# Fitting a minibinder around a flavodoxin methionine

A methionine sits at the center of this site on a flavodoxin from Eubacteriales, in a helix lined with leucines, isoleucines and lysines. The binder is a 63-residue protein with three helices.

Target: MEEKSKIAIIYKSKYGTTKKYAGWIAIKLDADLYEISDITSGDLPDYDTIIFGSSLYAEKIRGINFITRNYEKIKNKNIIVFVVGLSENKNSTIDKVIESNFSEDFSNHVKLFYFRGALDYKNLGLLDKIMIKGLKKVLENKRLEELDEYNKFLLKNFYTMIDFTDKNSVIDIVEYVNNLCAKNE

Starting binder: MSPAMRRFDRLYDRIVAEAREIEASGDDDSEEVEEIVAALRRQFYRGLVRYGVSPEAFLARYL

Here is the predicted structure of the unmutated complex.
Amino acid sequence: MEEKSKIAIIYKSKYGTTKKYAGWIAIKLDADLYEISDITSGDLPDYDTIIFGSSLYAEKIRGINFITRNYEKIKNKNIIVFVVGLSENKNSTIDKVIESNFSEDFSNHVKLFYFRGALDYKNLGLLDKIMIKGLKKVLENKRLEELDEYNKFLLKNFYTMIDFTDKNSVIDIVEYVNNLCAKNE
Amino acid sequence: MSPAMRRFDRLYDRIVAEAREIEASGDDDSEEVEEIVAALRRQFYRGLVRYGVSPEAFLARYL
């Protein structure tokens, strides 16, 4: 059996498109796939490449402490992060996320990708009546000039399905990781 | 995770549990249920404000 670089994909999502992206990447890379609650830092040494996937709020990555707290254990491994948000990926988005979540030293060792996702309200039931109106009220209580374009988009679209998911977006991360594995041979 | 976000998550988990209990009863459109739902919506809104949870931060759980 030929020896292969071992890849772990760790994601934080139960119901969202982050889980979908993680699954698509795992199939293409033949990677082990974990939801963050199903893995511990003790498992990390078994892998040559660690891919962490989660969602953004503002410039903060949910659950990133699992990676940053273990930096000393994993700094000699390939470290890739993908983040899922609704906003268009602008050139400054990646830089802002890196600055907000990683030390200068760690940022030299991490590669970050941005994917657009979806807000899936399908299984909320009564929670639609509770959460959507509550979220809308928070935004409506802000002055109009305090609303950025993302908040204006949310106000307009709270009662519609929002889906910017693009399976083809994973091609770039898959090619990047495959190139890393080829260089190490 | 911040202490404030942990407190908000506990509040939200209770709201989810109450909403699902109402759904399990099979009567989620009566006037009594609408009063309970309105109260839960007020708790949710007040929680967002009290713990400083922006709509964007909350919605990230669904991405």

That methionine is the target's M131, initially touched by the binder's F44, F58 and Y62. Every structure here, and every gain or loss in binding, is a computational estimate rather than a measurement. Each variant is built on and compared with the reference, the best design so far, and all replacements are in the binder.

## The third helix and its neighbors

F58V/L59I changes F58, which rests on the target's M131 and L135, and L59, which meets its L119, L135 and L154. The predicted effect on binding is strongly unfavorable. No reliable pose emerges. Both new side chains branch near the backbone and may fit poorly in this helix, but their effects cannot be separated.

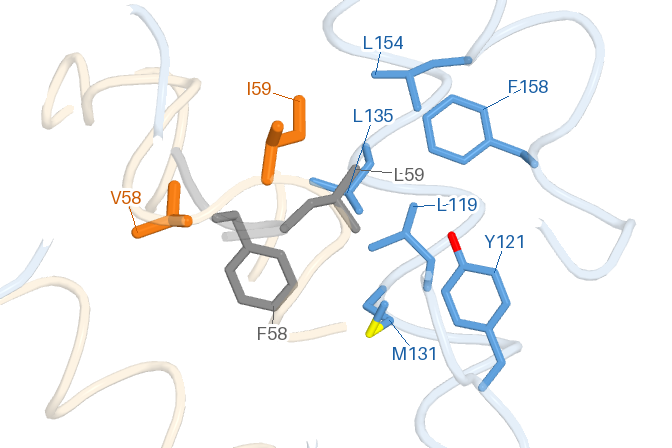
F58V/L59I on the reference pose near target M131, L135 and L154, with old side chains gray, new ones orange and target residues blue. The close-ups each come from a single predicted structure, whose polar contacts are dashed; the description keeps to bonds found in a majority of the models.

E34D/E56D shortens two acids: E34 forms a salt bridge with the target's K129, while E56 touches its Y150 and hydrogen-bonds to its A58 backbone. This variant should bind less tightly than the reference. D56 hydrogen-bonds to target S87 and Y150, but D34 has no lasting partner. The lost salt bridge may contribute.

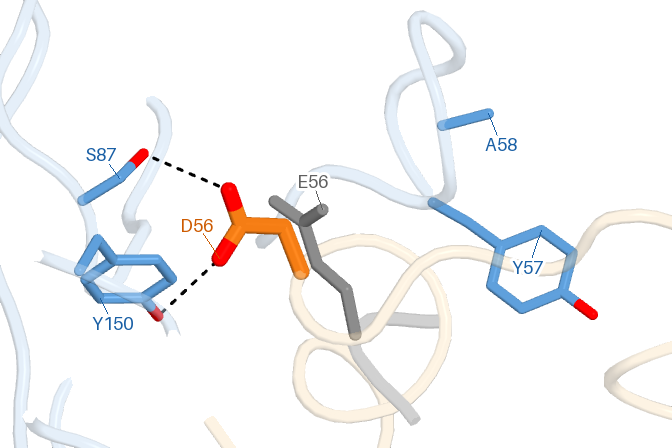
E56D beside target Y57, A58, S87 and Y150.

R41M/E56K changes E56 along with R41, which lies against the target's I130 and K133 and hydrogen-bonds to its K129 backbone. Predicted binding is badly impaired. The model cannot place the binder with confidence, leaving no contacts to explain why.

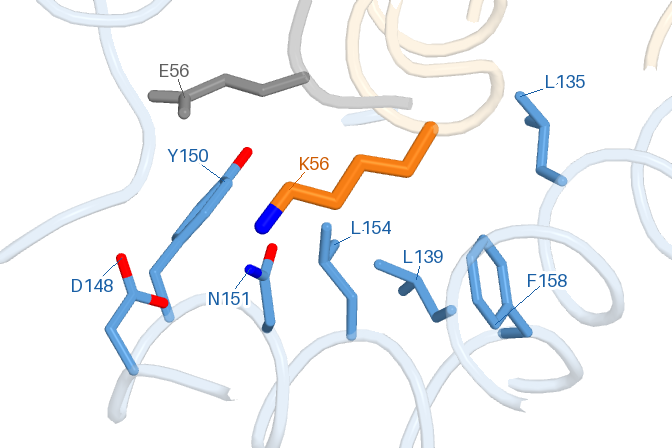
E56K on the reference pose near target D148, Y150 and N151.

F58W enlarges the ring that lies on the target's M131 and L135. With it introduced, predicted affinity falls. Tryptophan touches the same residues, so its extra bulk apparently finds nothing new to cover and may fit less comfortably.

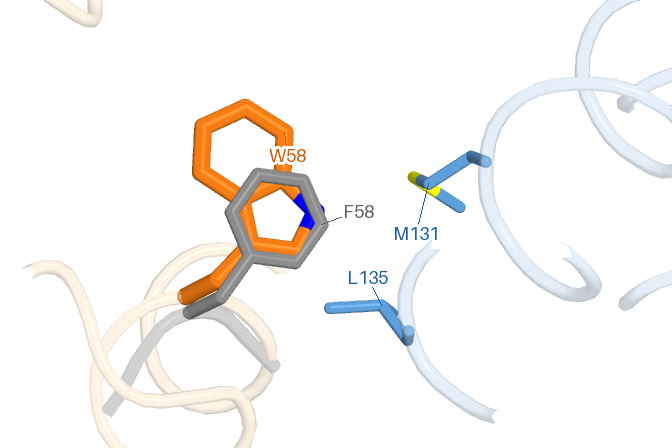
F58W against target M131 and L135.

L40I/E56M alters L40, a contact for the target's I130, and removes the charge of E56 beside its Y150. The computed verdict is strongly unfavorable. There is no trustworthy pose, and either replacement could be responsible.

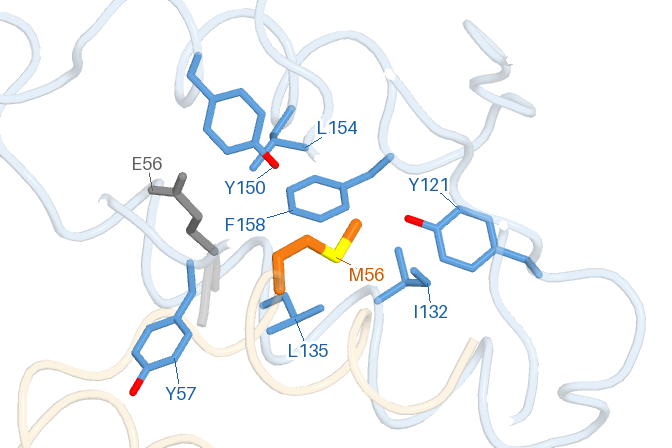
E56M on the reference pose near target Y57, L135 and Y150.

## The first helix and the following loop

I15V/D28N trims I15, which touches the target's I130, and neutralizes D28, which only grazes its K129. This variant should bind far less tightly. V15 meets target M131 instead, N28 makes no stable contact, and binder R41 loses its backbone hydrogen bond to the target. These changes suggest a disturbed fit, though they hardly explain so large a drop.

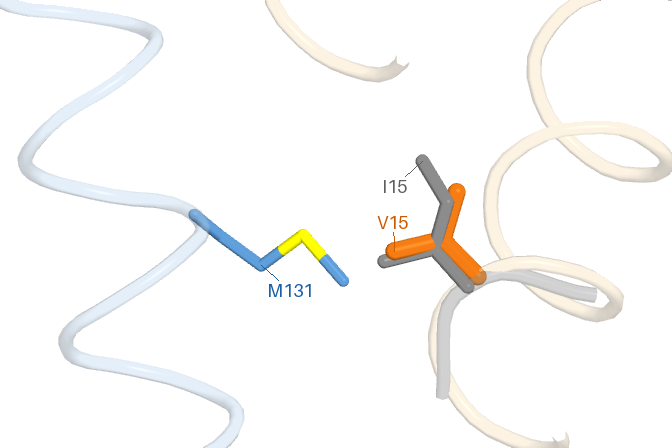
I15V near target M131, with the earlier binder laid onto the new pose.

## The C-terminus and the hydrophobic center

L63F replaces the last residue, which touches the target's S55, G85, L86 and L119 and hydrogen-bonds through its backbone to target T17 and T18. Predicted binding is greatly improved, and this becomes the reference.

The pose shifts. F63 nestles among the target's Y15, L119, D128, M131 and I132 and makes a backbone hydrogen bond with its L86. Binder Y12 and D13 now engage target Y57, while I22 and E23 lose contacts with target L126. The broad, nonpolar ring probably fills the space beside the methionine better than leucine can.

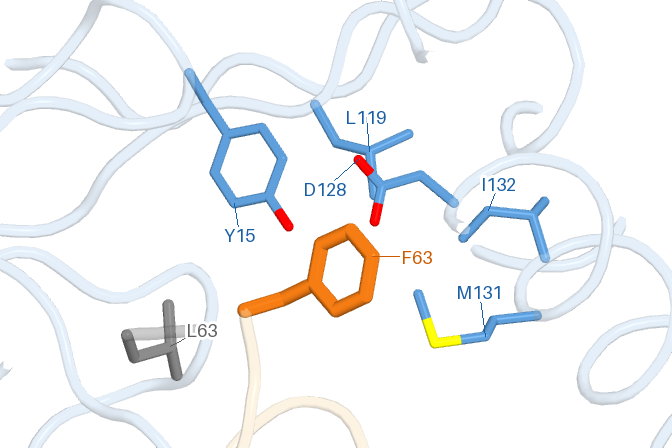
L63F among target Y15, L119, D128, M131 and I132, with the earlier binder laid onto the new pose.

F58S swaps the ring over the target's M131 and L135 for a small polar group. With this replacement, predicted affinity falls sharply, and no credible pose remains. Taken with valine and tryptophan, serine suggests that this spot needs a hydrophobic group of about phenylalanine's size.

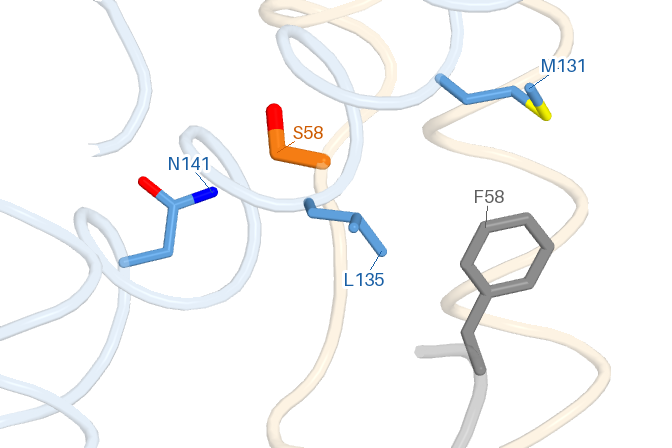
F58S on the reference pose near target M131 and L135.

M1H/E56Y changes M1, which just brushes the target's E59, and E56, which now touches target Y150, hydrogen-bonds to N151 and sits near the like-charged D148. The prediction is strongly unfavorable. No dependable pose is found, so the cause stays open.

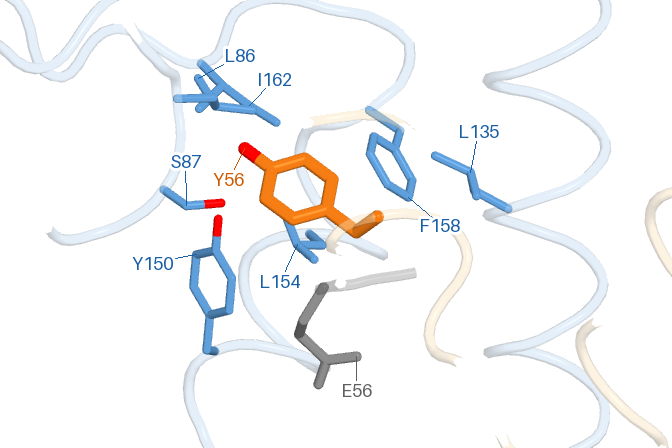
E56Y on the reference pose near target L86, S87 and Y150.

L48W enlarges a leucine that lies on the target's L135 and V138. The variant should bind much more weakly. W48 extends to target M131 and G134, but binder F44 loses its hold on target G134 and L135. The tryptophan seems to displace a neighbor from surface that was already covered.

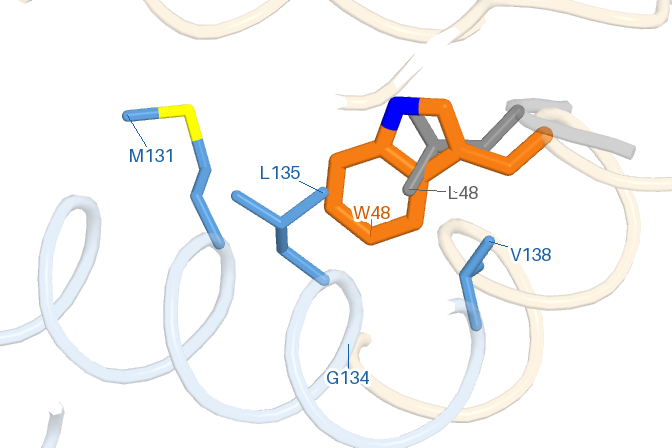
L48W against target M131, G134, L135 and V138.

## Across the binding face

Y12L/V37R/V49Q/P55A touches all three helices. Y12 contacts the target's Y57 and M131, V37 its L126 and I130, and P55 its L135, V138 and L139, while V49 skims its V138. Predicted binding is severely impaired. The pose moves, the new residues at 12, 37 and 49 make no persistent contact, and A55 keeps only target L135 and L139. Placing a charged arginine opposite a greasy patch is one plausible cost among several.

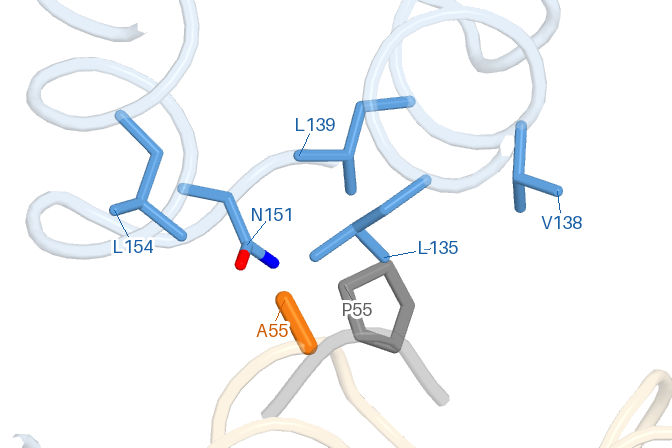
P55A near target L135, V138 and L139.

F44Y/F63Y adds a hydroxyl to F44, which covers the target's M131, G134 and L135, and to F63, beside its L119, M131 and I132. With both introduced, predicted affinity drops steeply. The model gives no convincing pose. Burying a hydroxyl without a partner is costly, which could apply at either position.

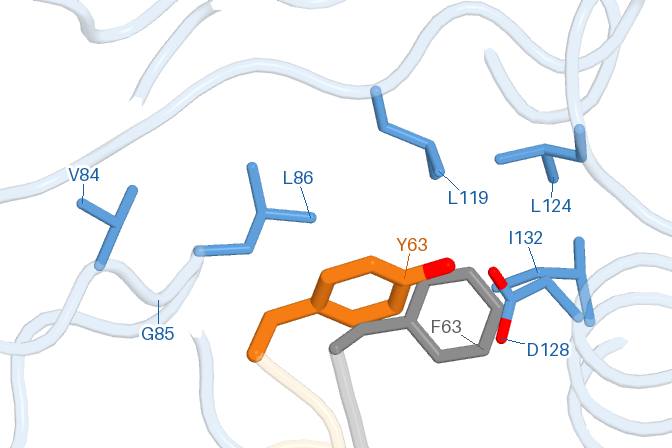
F63Y near target L86, L119, D128 and I132.

## The charged rim and nearby contacts

Y12V/Y45K/V49I/E56R revisits Y12 on the target's Y57 and M131, V49 at the edge of its V138, and E56 near its D148. It also replaces Y45, which touches target K137 and V138 and hydrogen-bonds to N141. The computed call is favorable, and all four replacements carry forward.

R56 forms a salt bridge with target D148 while staying against Y150. K45 lies along target G134, K137 and V138, V12 keeps target Y57, and I49 has no regular contact. Turning repulsion into attraction at 56 may help, but that replacement is not isolated, and lysine there fared badly with R41M in an earlier background.

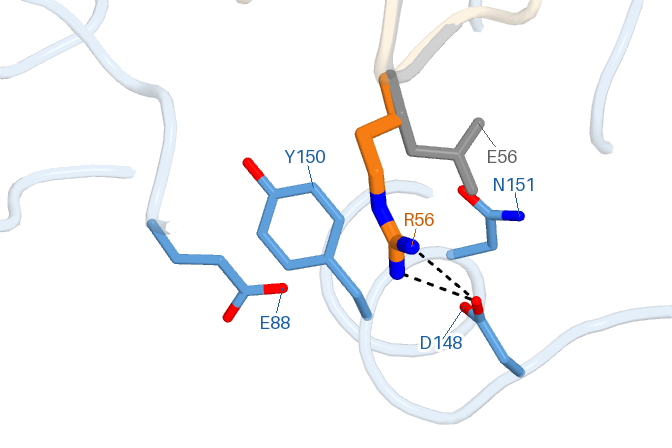
E56R near target E88, D148, Y150 and N151.

K45Y restores tyrosine in place of the lysine lying along the target's G134, K137 and V138. This variant should bind far less tightly. Y45 regains its hydrogen bond to target N141 but lacks the G134 contact. Lysine is therefore preferred in this background, perhaps because its flexible chain lies closer to the target helix.

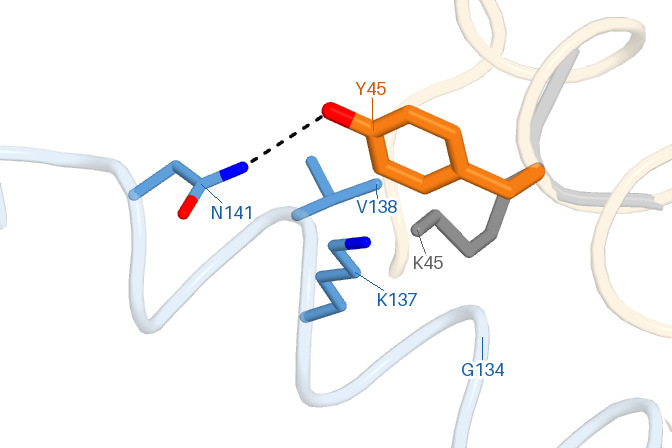
K45Y near target G134, K137, V138 and N141, with the earlier binder laid onto the new pose.

Y62K replaces a ring that now leans on the target's Y57 and A58. Binding is predicted to be heavily impaired, and the binder has no well-defined placement. Lysine probably cannot match the ring's flat packing, and it may be repelled by the target's nearby R62.

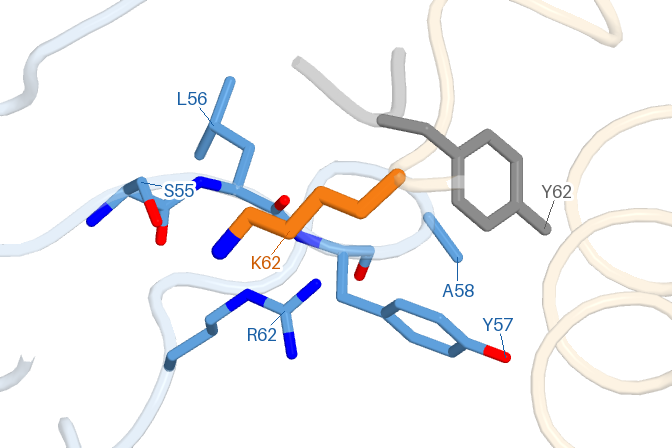
Y62K on the reference pose near target Y57, A58 and R62.

V16A/R41I shrinks V16, which touches the target's Y57 and L127, and replaces R41, which contacts its I130, K133 and G134 and hydrogen-bonds to its K129 backbone. With these introduced, predicted affinity rises, and both are kept.

A16 retains target L127, which binder I15 now reaches too. I41 gives up the hydrogen bond and rests against target I130, K133 and K137. A smaller residue at 16 may let the first helix settle closer, and isoleucine removes a positive charge from between lysines. Neither is tested alone, and the earlier R41M/E56K result cautions that removing this charge is no guarantee.

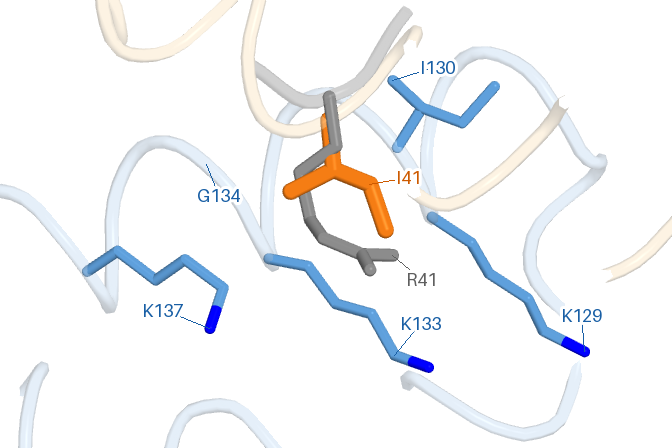
R41I among target K129, I130, K133, G134 and K137.

## What the site asks of a binder

The best design overall is this last variant. It carries Y12V/V16A/R41I/Y45K/V49I/E56R/L63F and is predicted to bind far better than the start, with a confidently modelled interface.

Final binder: MSPAMRRFDRLVDRIAAEAREIEASGDDDSEEVEEIVAALIRQFKRGLIRYGVSPRAFLARYF

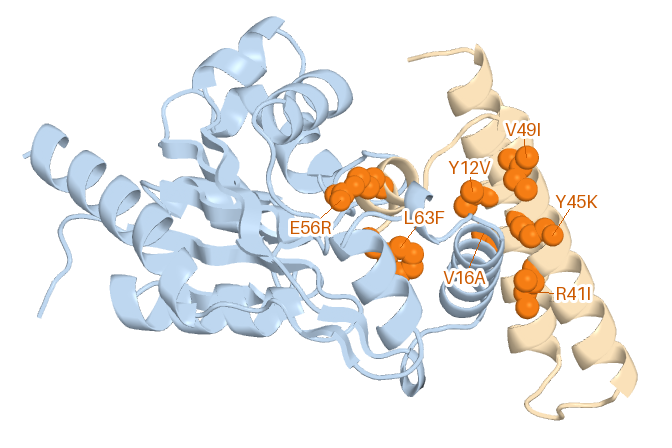
The final complex, with the target pale blue, the binder pale orange and side chains that differ from the start as orange spheres.

The predictions favor a closely fitted hydrophobic center over the target's M131 and L135. The clearest preferences are phenylalanine at binder positions 58 and 63, leucine at 48, tyrosine at 62 against target Y57, and lysine at 45. Binder F44 and L59 complete the center, with aliphatic side chains at 15, 37 and 40 covering target L126, L127 and I130. Arginine at 56 opposite target D148, alanine at 16 and isoleucine at 41 also look suitable, though only as parts of combined changes.

The predictions argue against tryptophan at 48 or 58, a small side chain at 58, lysine at 62, and adding hydroxyls to both 44 and 63. On this surface, they favor side chains that fit the available space over those that simply reach more of the target.